# Sequence changes in a 72-residue minibinder against a DUF4277 domain-containing protein

The surface covered by the binder is a largely helical, greasy groove, lined with leucine, isoleucine, valine, alanine and phenylalanine and carrying a few charged residues. It belongs to a DUF4277 domain-containing protein from Sulfobacillus thermosulfidooxidans; the sequence shown may be one domain of it. Every structure and every outcome below is computed by a prediction model; none has been measured.

Target: MNTPMPTPLVVGAGPVIRALCEEIGLVEAVNQTVAWDAQRCHLSPGERIFALIVNLLTARQPLYRVHAQFQLTDVPLLLGSGRTAADFTDDALGRALDKVAAAGGATVFSAVATRALLHDHY

Starting design: MSEEEFFKILNEFLKEYSEEPIETEEDLREAGLKILDDVFENPKDKKVRKKGRKFILVYILYLLFKIIIVNQ

Predicted structure:
Amino acid sequence: MNTPMPTPLVVGAGPVIRALCEEIGLVEAVNQTVAWDAQRCHLSPGERIFALIVNLLTARQPLYRVHAQFQLTDVPLLLGSGRTAADFTDDALGRALDKVAAAGGATVFSAVATRALLHDHY
Amino acid sequence: MSEEEFFKILNEFLKEYSEEPIETEEDLREAGLKILDDVFENPKDKKVRKKGRKFILVYILYLLFKIIIVNQ
Repeated sequence: MNTPMPTPLVVGAGPVIRALCEEIGLVEAVNQTVAWDAQRCHLSPGERIFALIVNLLTARQPLYRVHAQFQLTDVPLLLGSGRTAADFTDDALGRALDKVAAAGGATVFSAVATRALLHDHY
Repeated sequence: MSEEEFFKILNEFLKEYSEEPIETEEDLREAGLKILDDVFENPKDKKVRKKGRKFILVYILYLLFKIIIVNQ
């Protein structure tokens, strides 16, 4: 009513997407494949990739607008407790994508896809 | 892997959900909406819920592919 309505899939899917990503271990698969320094990062690369997926499924914002979109949403509800919009700046998202590229995108994708396919068989 | 190759693999996994090939993101979205209608009409049916879950996982994999393979 107060804003343009996205489809029910887009708006209502956030918590379901989070639950499914947690079940398949998407964040863990990315973090185990990508080189990163946990002592220097508030959020892991996997958590930042997850946020991009949620953004594309719910708000459909390009990468450079993700930070602004998250400032207008309930980030802890969608992305997990302890998260704020400040954790998803354009620079932070770009650095996560650079780490994925350094590890090899096909390798990272395969790690996640393998987990998802094995899980789906049950 | 190209986007075309991804959709060829996807169509093998989703044959039972769509009679038409899924060739674009729009096709994938339309198939998802049909599956969601089934879920809303039959929310307690385990087969329908499993189809809905499988579609969401495939959509998650498609977006991951776009983010890290296509947009590099």

The binder has three helices. In the starting design, helix 3 supplies most of the interface: Leu57, Ile60, Leu61, Leu64 and Ile68 pack against target residues such as Leu20, Ile53, Val112 and Val108, while Arg53 forms a salt bridge with target Glu23. Helix 1 contributes Phe13, against target Leu117. In helix 2, Arg29 lies near target Arg60, a like charge. Each design below is compared with the running best, which is at first the starting design.

## 1. Met1Gln and Leu63Ile

Consider Met1Gln with Leu63Ile. Relative to the running best, the predicted affinity is neither raised nor lowered, and the running best stands. Met1, in the N-terminal loop, has only a marginal contact with target Phe109, and Gln1 has none. In helix 3, Leu63 packs on target Leu57; Ile63 also reaches target Ile53 and Leu56. Both side chains are greasy and similar in size, which probably explains why the exchange is tolerated.

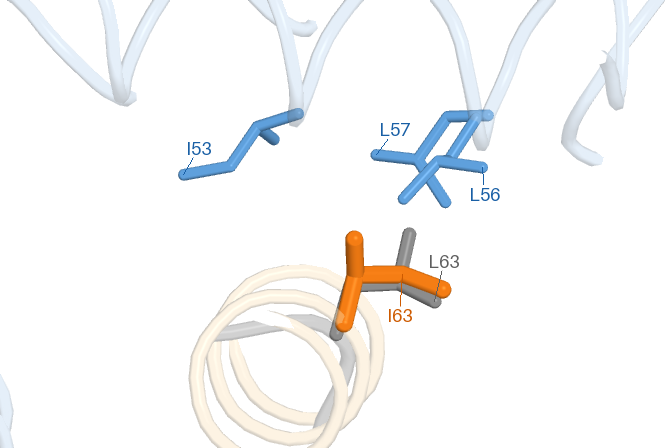
Leu63Ile, with the old side chain in gray, the new one in orange and target Ile53, Leu56 and Leu57 in blue. Only one of the repeated predictions is pictured each time, with dashes for its possible hydrogen bonds; the discussion ignores those that don't recur across predictions.

## 2. Asp27Glu and Phe65Tyr

For the binder carrying Asp27Glu and Phe65Tyr, the predicted association with the target is on par with the running best, which is kept. Residue 27, in helix 2, has no steady target contact as either acid. Residue 65, in helix 3, packs on target Phe109 before and after. Tyrosine keeps the aromatic ring, so it can plausibly fill the same role here.

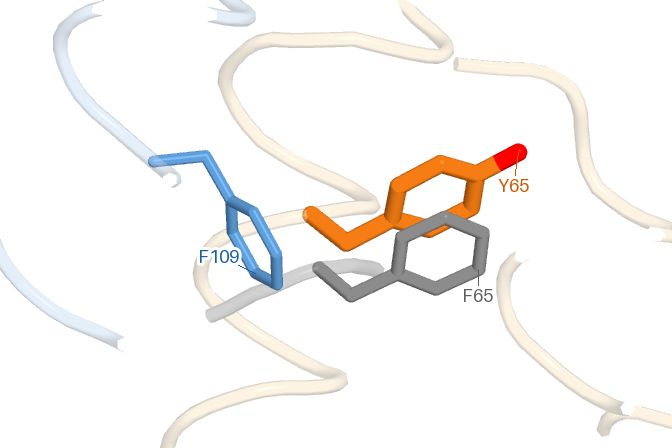
Phe65Tyr beside target Phe109.

## 3. Phe6Trp and Arg29Gln

What Phe6Trp and Arg29Gln do together, in the prediction, is leave binding as it was; the running best is unchanged. In helix 1, Phe6 only grazes target Phe109, whereas Trp6 packs on it. In helix 2, Arg29 sits near the like charge of target Arg60, and the neutral Gln29 packs against that residue instead. Both local changes look favorable, yet the outcome does not move, and the contacts do not say why.

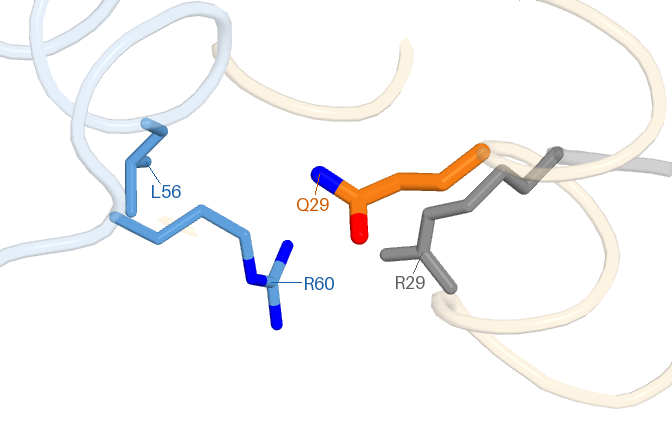
Arg29Gln, with target Leu56 and Arg60.

## 4. Lys54Glu and Gln72Arg

Following Lys54Glu and Gln72Arg, this binder is predicted to bind the target as tightly as the running best, which remains in place. In helix 3, Lys54 packs on target Asp120; Glu54 instead brings a like charge close to it. Residue 72, at the C-terminal end, has no steady contact either way. The pose shifts: Arg49 gains a salt bridge with target Glu23 and Lys50 packs on Asp120, while Leu57, Ile60 and Leu61 each lose a contact. These gains may offset the unfavorable charge at 54.

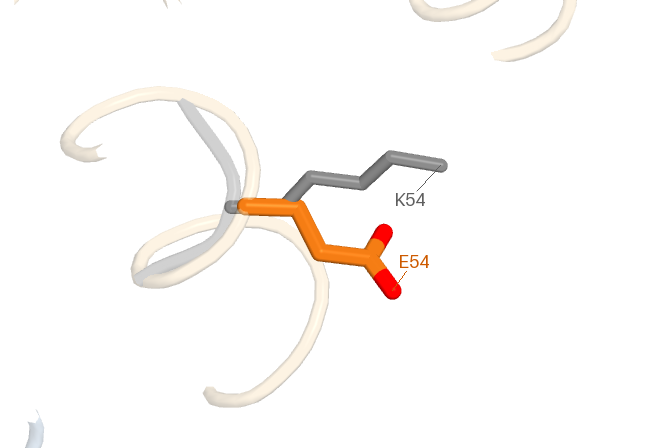
Lys54Glu, the old binder laid onto the new pose; no target residue is close enough to be drawn.

## 5. Leu36Glu and Ile68Phe

Leu36Glu and Ile68Phe, applied to this binder, yield a predicted tighter binder of the target, and this design becomes the running best. In helix 2, Leu36 packs on target Leu9, a contact that Glu36 gives up. In helix 3, Ile68 packs on target Val100, Gly105 and Val108; Phe68 keeps all three and adds Ile49 and Phe109. The larger aromatic side chain probably fills this greasy pocket better, although the two substitutions are not separated and the pose also shifts.

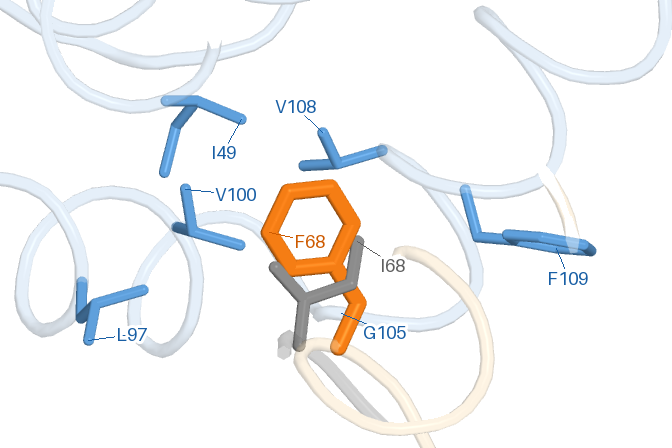
Ile68Phe among target Ile49, Leu97, Val100, Gly105, Val108 and Phe109.

## 6. Leu57Ser and Leu61Asn

Leu57Ser with Leu61Asn — predicted call: far worse. The running best is retained. Both positions lie in helix 3, where Leu57 packs on target Ile24 and Ala116, and Leu61 on Ala113 and Ala116. The model no longer places the altered binder with confidence, so no new contacts can be read. Two greasy side chains give way to small or polar ones against a greasy surface, which likely costs much of the packing.

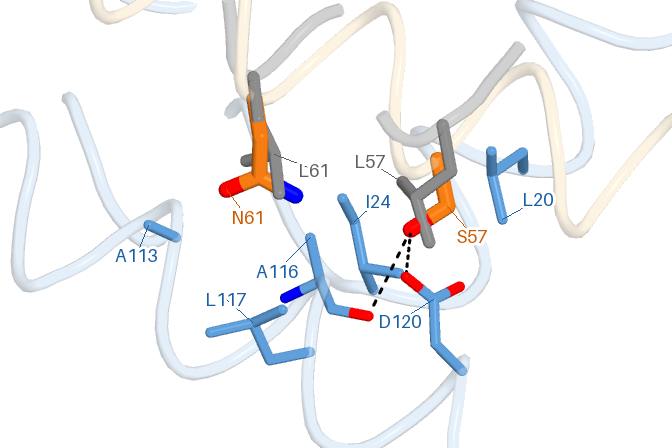
Leu57Ser and Leu61Asn, with target Leu20, Ile24, Ala113, Ala116, Leu117 and Asp120.

## 7. Arg53Leu and Phe68Tyr

Consider Arg53Leu with Phe68Tyr. Relative to the running best, the predicted affinity is greatly lowered, and the running best stays. In helix 3, Arg53 makes a salt bridge with target Glu23, which leucine cannot form. Phe68 occupies the pocket of Ile49, Val100, Gly105, Val108 and Phe109, where tyrosine would bring a polar hydroxyl among mostly greasy neighbors. Either change could be the cause; confidence in the binding pose is lost, and the pair is not separated.

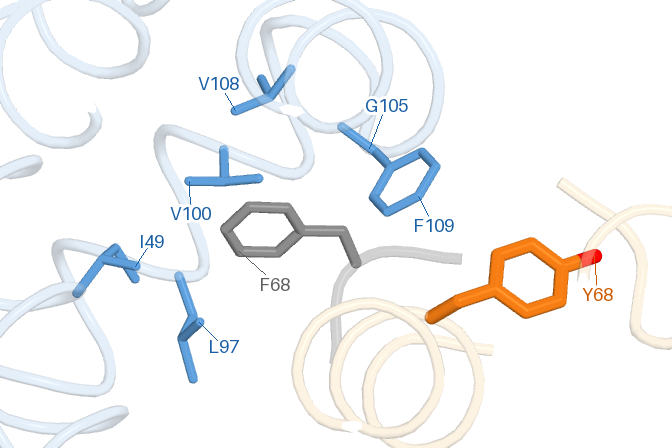
Phe68Tyr, the variant laid onto the earlier design's pose, with target Ile49, Leu97, Val100, Gly105, Val108 and Phe109.

## 8. Ile60Met, Leu61Ile and Phe68Val

For the binder carrying Ile60Met, Leu61Ile and Phe68Val, the predicted association is strongly disfavored relative to the running best, which is kept. All three residues are in helix 3. Ile60 packs on target Ile53, Leu61 on Ala113 and Ala116, and Phe68 in its five-residue pocket. Every replacement is still greasy, so loss of polarity match is not the issue; the smaller valine at 68 may leave that pocket underfilled. The model gives no dependable placement from which to test this.

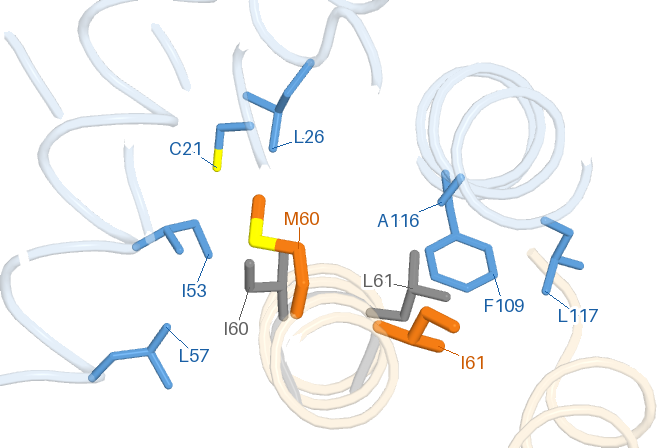
Ile60Met and Leu61Ile, the variant laid onto the earlier design's pose, with target Cys21, Leu26, Ile53, Leu57, Phe109, Ala116 and Leu117.

## 9. Phe13Met and Ile60His

What Phe13Met and Ile60His do together, in the prediction, is reduce binding, so the running best stands. In helix 1, Phe13 packs on target Leu117 and Asp120; in helix 3, Ile60 packs on target Ile53. The new pose is too uncertain to show what replaces these contacts. Histidine is polar and suits a greasy neighbor such as Ile53 poorly, a likely contributor, but the share of Phe13Met is unknown.

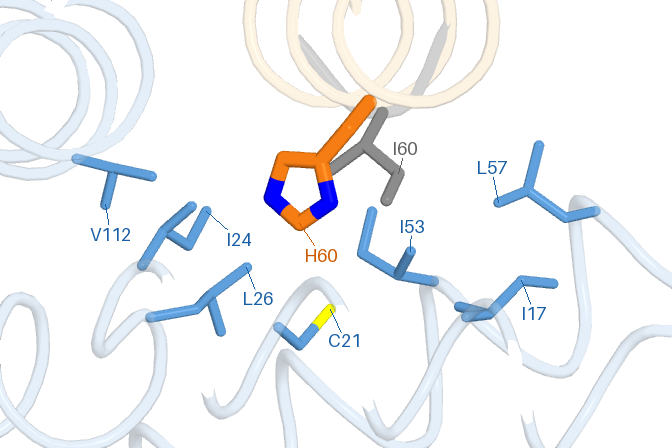
Ile60His, the variant laid onto the earlier design's pose, with target Ile17, Cys21, Ile24, Leu26, Ile53, Leu57 and Val112.

## 10. Ile60Met, Leu61Val and Leu63Trp

Following Ile60Met, Leu61Val and Leu63Trp, this binder is predicted to bind the target far less tightly, and the running best is unchanged. On helix 3, Ile60 packs on target Ile53, Leu61 on Ala113 and Ala116, and Leu63 on Ile53, Leu56 and Leu57. Once more the model cannot settle on a placement. Tryptophan is much bulkier than leucine and may not fit where Leu63 does, but the three substitutions cannot be told apart.

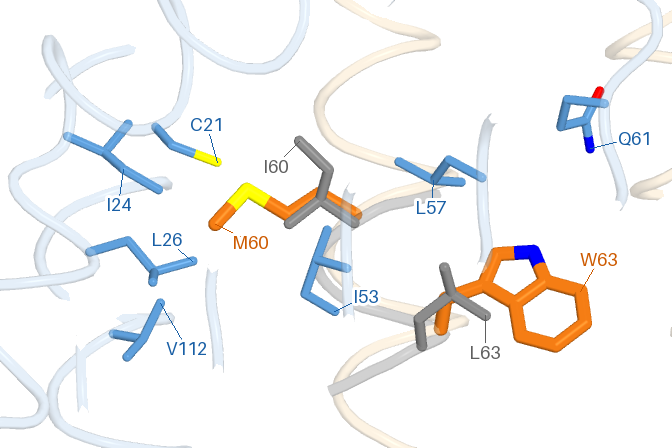
Ile60Met and Leu63Trp, the variant laid onto the earlier design's pose, with target Cys21, Ile24, Leu26, Ile53, Leu57, Gln61 and Val112.

## 11. Lys54Leu and Leu61Asp

Lys54Leu and Leu61Asp, applied to this binder, yield a predicted looser binder of the target; the running best remains. In helix 3, Lys54 packs on target Asp120 and forms a salt bridge with it, and Leu54 makes no steady contact. Leu61 leaves target Ala113 and Ala116, and Asp61 lies against Phe109 in a different pose. Losing one charge pair and placing another charge on a greasy surface are both plausible costs.

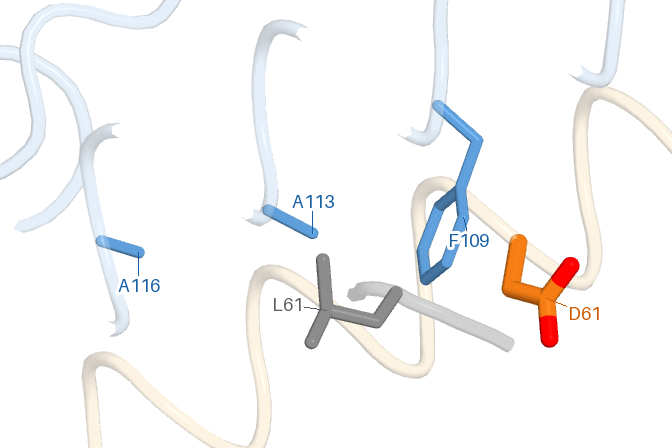
Leu61Asp, with target Phe109, Ala113 and Ala116.

## 12. Glu36Lys and Leu61Ile

Glu36Lys with Leu61Ile — predicted call: no difference. The running best stays as it is. In helix 2, Glu36 has no steady contact, while Lys36 packs on target Pro8. In helix 3, Ile61 keeps target Ala116, gives up Ala113 and gains Phe109. Binder Glu25 also gains a salt bridge with target Arg60, as Leu57 and Leu63 each lose a contact. Isoleucine is as greasy as leucine, which probably helps position 61 accept it.

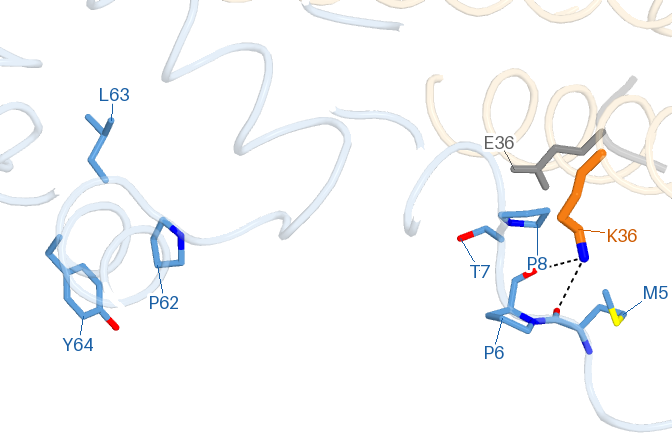
Glu36Lys, with target Met5, Pro6, Thr7, Pro8, Pro62, Leu63 and Tyr64.

## 13. Arg29Gln, Glu36Pro and Leu63Ile

Consider Arg29Gln, Glu36Pro and Leu63Ile together. Relative to the running best, the predicted affinity is neither raised nor lowered, and the running best is kept. In helix 2, residues 29 and 36 lack steady target contacts before and after. In helix 3, Ile63 retains target Leu56 and Leu57 but not Ile53. With a shift in pose, Phe40 gains target Ala13 and Val16, which may compensate.

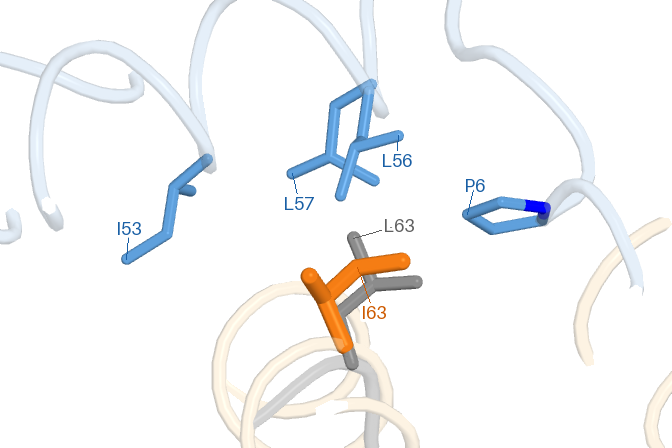
Leu63Ile, with target Pro6, Ile53, Leu56 and Leu57.

## 14. Phe6Leu and Phe13Ile

For the binder carrying Phe6Leu and Phe13Ile, the predicted association is strongly favored over the running best, and this design takes its place. Both residues are in helix 1. Leu6 still packs on target Phe109, and Ile13 still packs on Leu117 and Asp120. Nearby, binder Ile9 and Glu12 gain contacts with Leu117. The smaller side chains may let helix 1 sit closer, but these modest gains do not fully explain so large an effect, nor which substitution matters more.

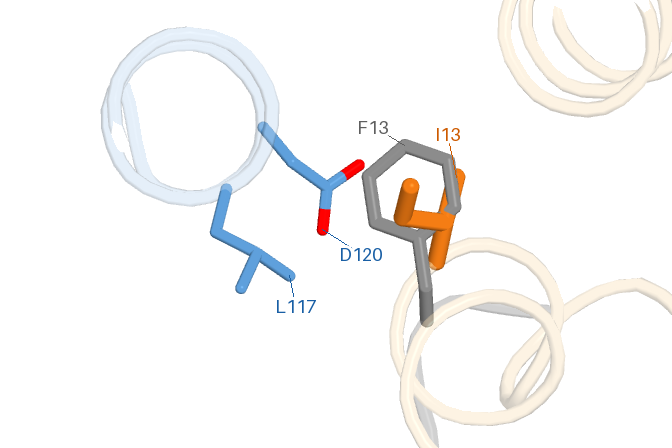
Phe13Ile, the old binder laid onto the new pose, with target Leu117 and Asp120.

## 15. Asp27Glu, Arg29Phe and Phe40Tyr

What Asp27Glu, Arg29Phe and Phe40Tyr do together, in the prediction, is boost binding; this design becomes the running best. All three lie in helix 2. Residue 27 still makes no steady contact, but Phe29 packs on target Thr58 and Arg60, and Tyr40 on Ala13 and Val16, where their predecessors had no steady contact. The pose shifts: Glu26 gains a salt bridge with target Arg60, Glu36 and Val39 gain packing, and helix 1 loses contacts with Phe109 and Leu117. The broader helix 2 contact probably outweighs that loss, with credit shared among the three.

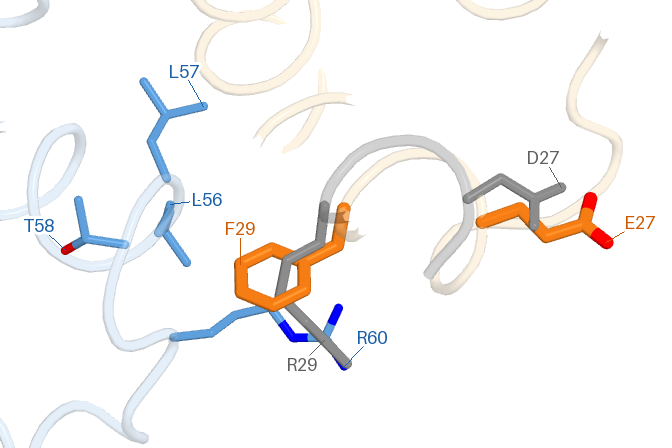
Arg29Phe and Asp27Glu, the old binder laid onto the new pose, with target Leu56, Leu57, Thr58 and Arg60.

## 16. Asp37Glu, Phe65Tyr and Ile69Val

Following Asp37Glu, Phe65Tyr and Ile69Val, this binder is predicted to bind the target less tightly, so the running best stands. In helix 2, Asp37 has a marginal contact with target Ala13 that Glu37 lacks, and Glu36 loses target Leu57. In helix 3, Tyr65 stays on Phe109, while Val69 keeps Ala106 but not Phe109. The shorter valine may account for part of the loss, even though Leu61 gains Phe109.

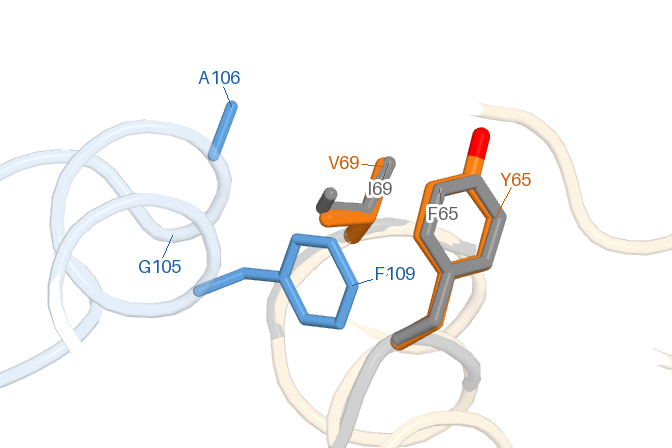
Ile69Val and Phe65Tyr, with target Gly105, Ala106 and Phe109.

## 17. Leu10Met and Phe65Tyr

Leu10Met and Phe65Tyr, applied to this binder, yield a predicted looser binder of the target, and the running best is retained. Residue 10, in helix 1, has no steady target contact either way, and residue 65 packs on target Phe109 throughout. The pose shifts, however: helix 1 regains Phe109 and Leu117, while Phe29 loses Thr58 and Arg60 and Glu26 loses its salt bridge with Arg60. Loss of that charge pair is a likely part of the cost.

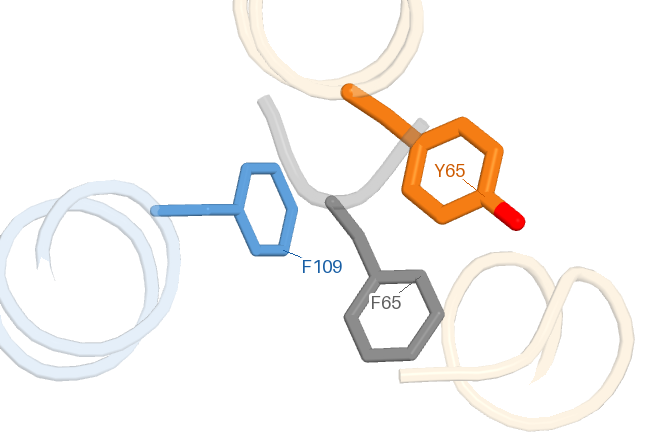
Phe65Tyr beside target Phe109.

## 18. Glu19Leu and Val58Ala

Glu19Leu with Val58Ala — predicted call: worse. The running best is unchanged. Residue 19, in a loop, and residue 58, in helix 3, make no steady target contact before or after, and no other contact is seen to change. The interface therefore does not explain the result; an effect within the binder itself is possible but not shown.

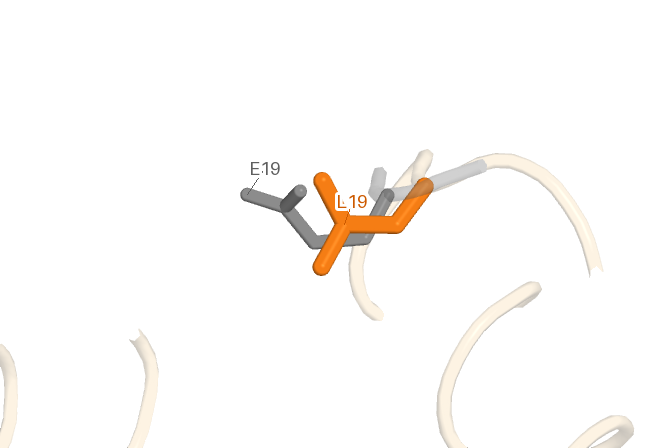
Glu19Leu; no target residue is close enough to be drawn.

## 19. Ile22Val and Ile69Val

Consider Ile22Val with Ile69Val. Relative to the running best, the predicted affinity is neither raised nor lowered, and the running best is kept. Ile22, in a loop, has no steady target contact, nor does Val22. In helix 3, Val69 keeps both target Ala106 and Phe109, and Leu61 gains Phe109. Valine is slightly smaller but equally greasy, consistent with an even exchange.

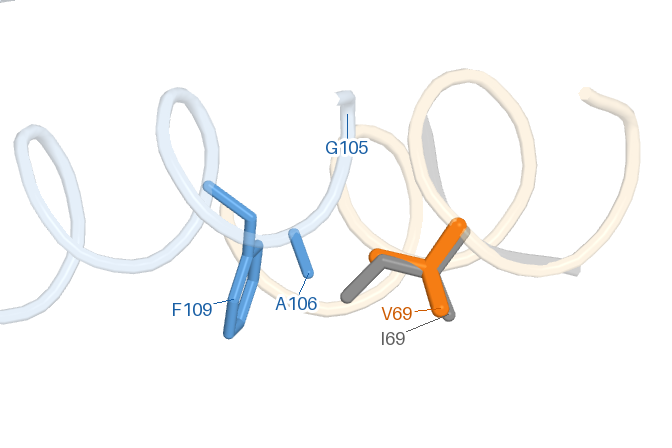
Ile69Val, with target Gly105, Ala106 and Phe109.

## The best design and what this target wants

The best design overall is the one carrying Asp27Glu, Arg29Phe and Phe40Tyr on top of the earlier gains, and it is predicted to be far better than the starting design.

Final design: MSEEELFKILNEILKEYSEEPIETEEELFEAGLKIEDDVYENPKDKKVRKKGRKFILVYILYLLFKIFIVNQ

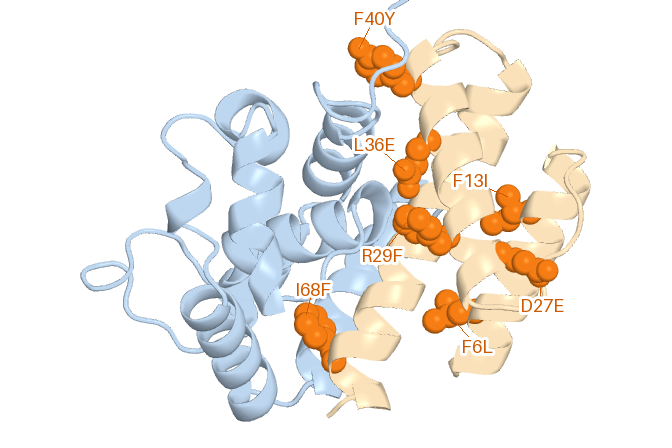
The whole final complex, target in pale blue and binder in pale orange, with side chains that differ from the start as orange spheres.

The predictions favor a binder whose helix 3 lays a continuous greasy face along the target's groove. Positions 57, 60, 61, 64 and 68 carry much of it. Phenylalanine at 68 appears in the first gain, and both designs that replace it, with tyrosine or valine, fall far behind, though always alongside other changes. Position 61 accepts isoleucine in one design; polar or charged residues there accompany losses. Ile60 is best left alone, since every design altering it does worse, again never in isolation. Position 63 tolerates isoleucine, whereas tryptophan appears only in a much weaker design.

Charge matters at the edges. Arg53 pairs with target Glu23, and the one design that removes it is far worse, with Phe68 altered too. Near target Arg60, the predictions favor Glu26 and an aromatic residue at 29 over the original arginine. Tyrosine at 40 accompanies the same gain, resting on target Ala13 and Val16.

In helix 1, leucine at 6 and isoleucine at 13 together bring a large predicted gain. Position 36 is permissive: glutamate, lysine and proline all appear without a loss. Above all, the predictions advise against polar side chains in the middle of helix 3, and against assuming that residues without target contacts are free to change, as Glu19Leu with Val58Ala shows.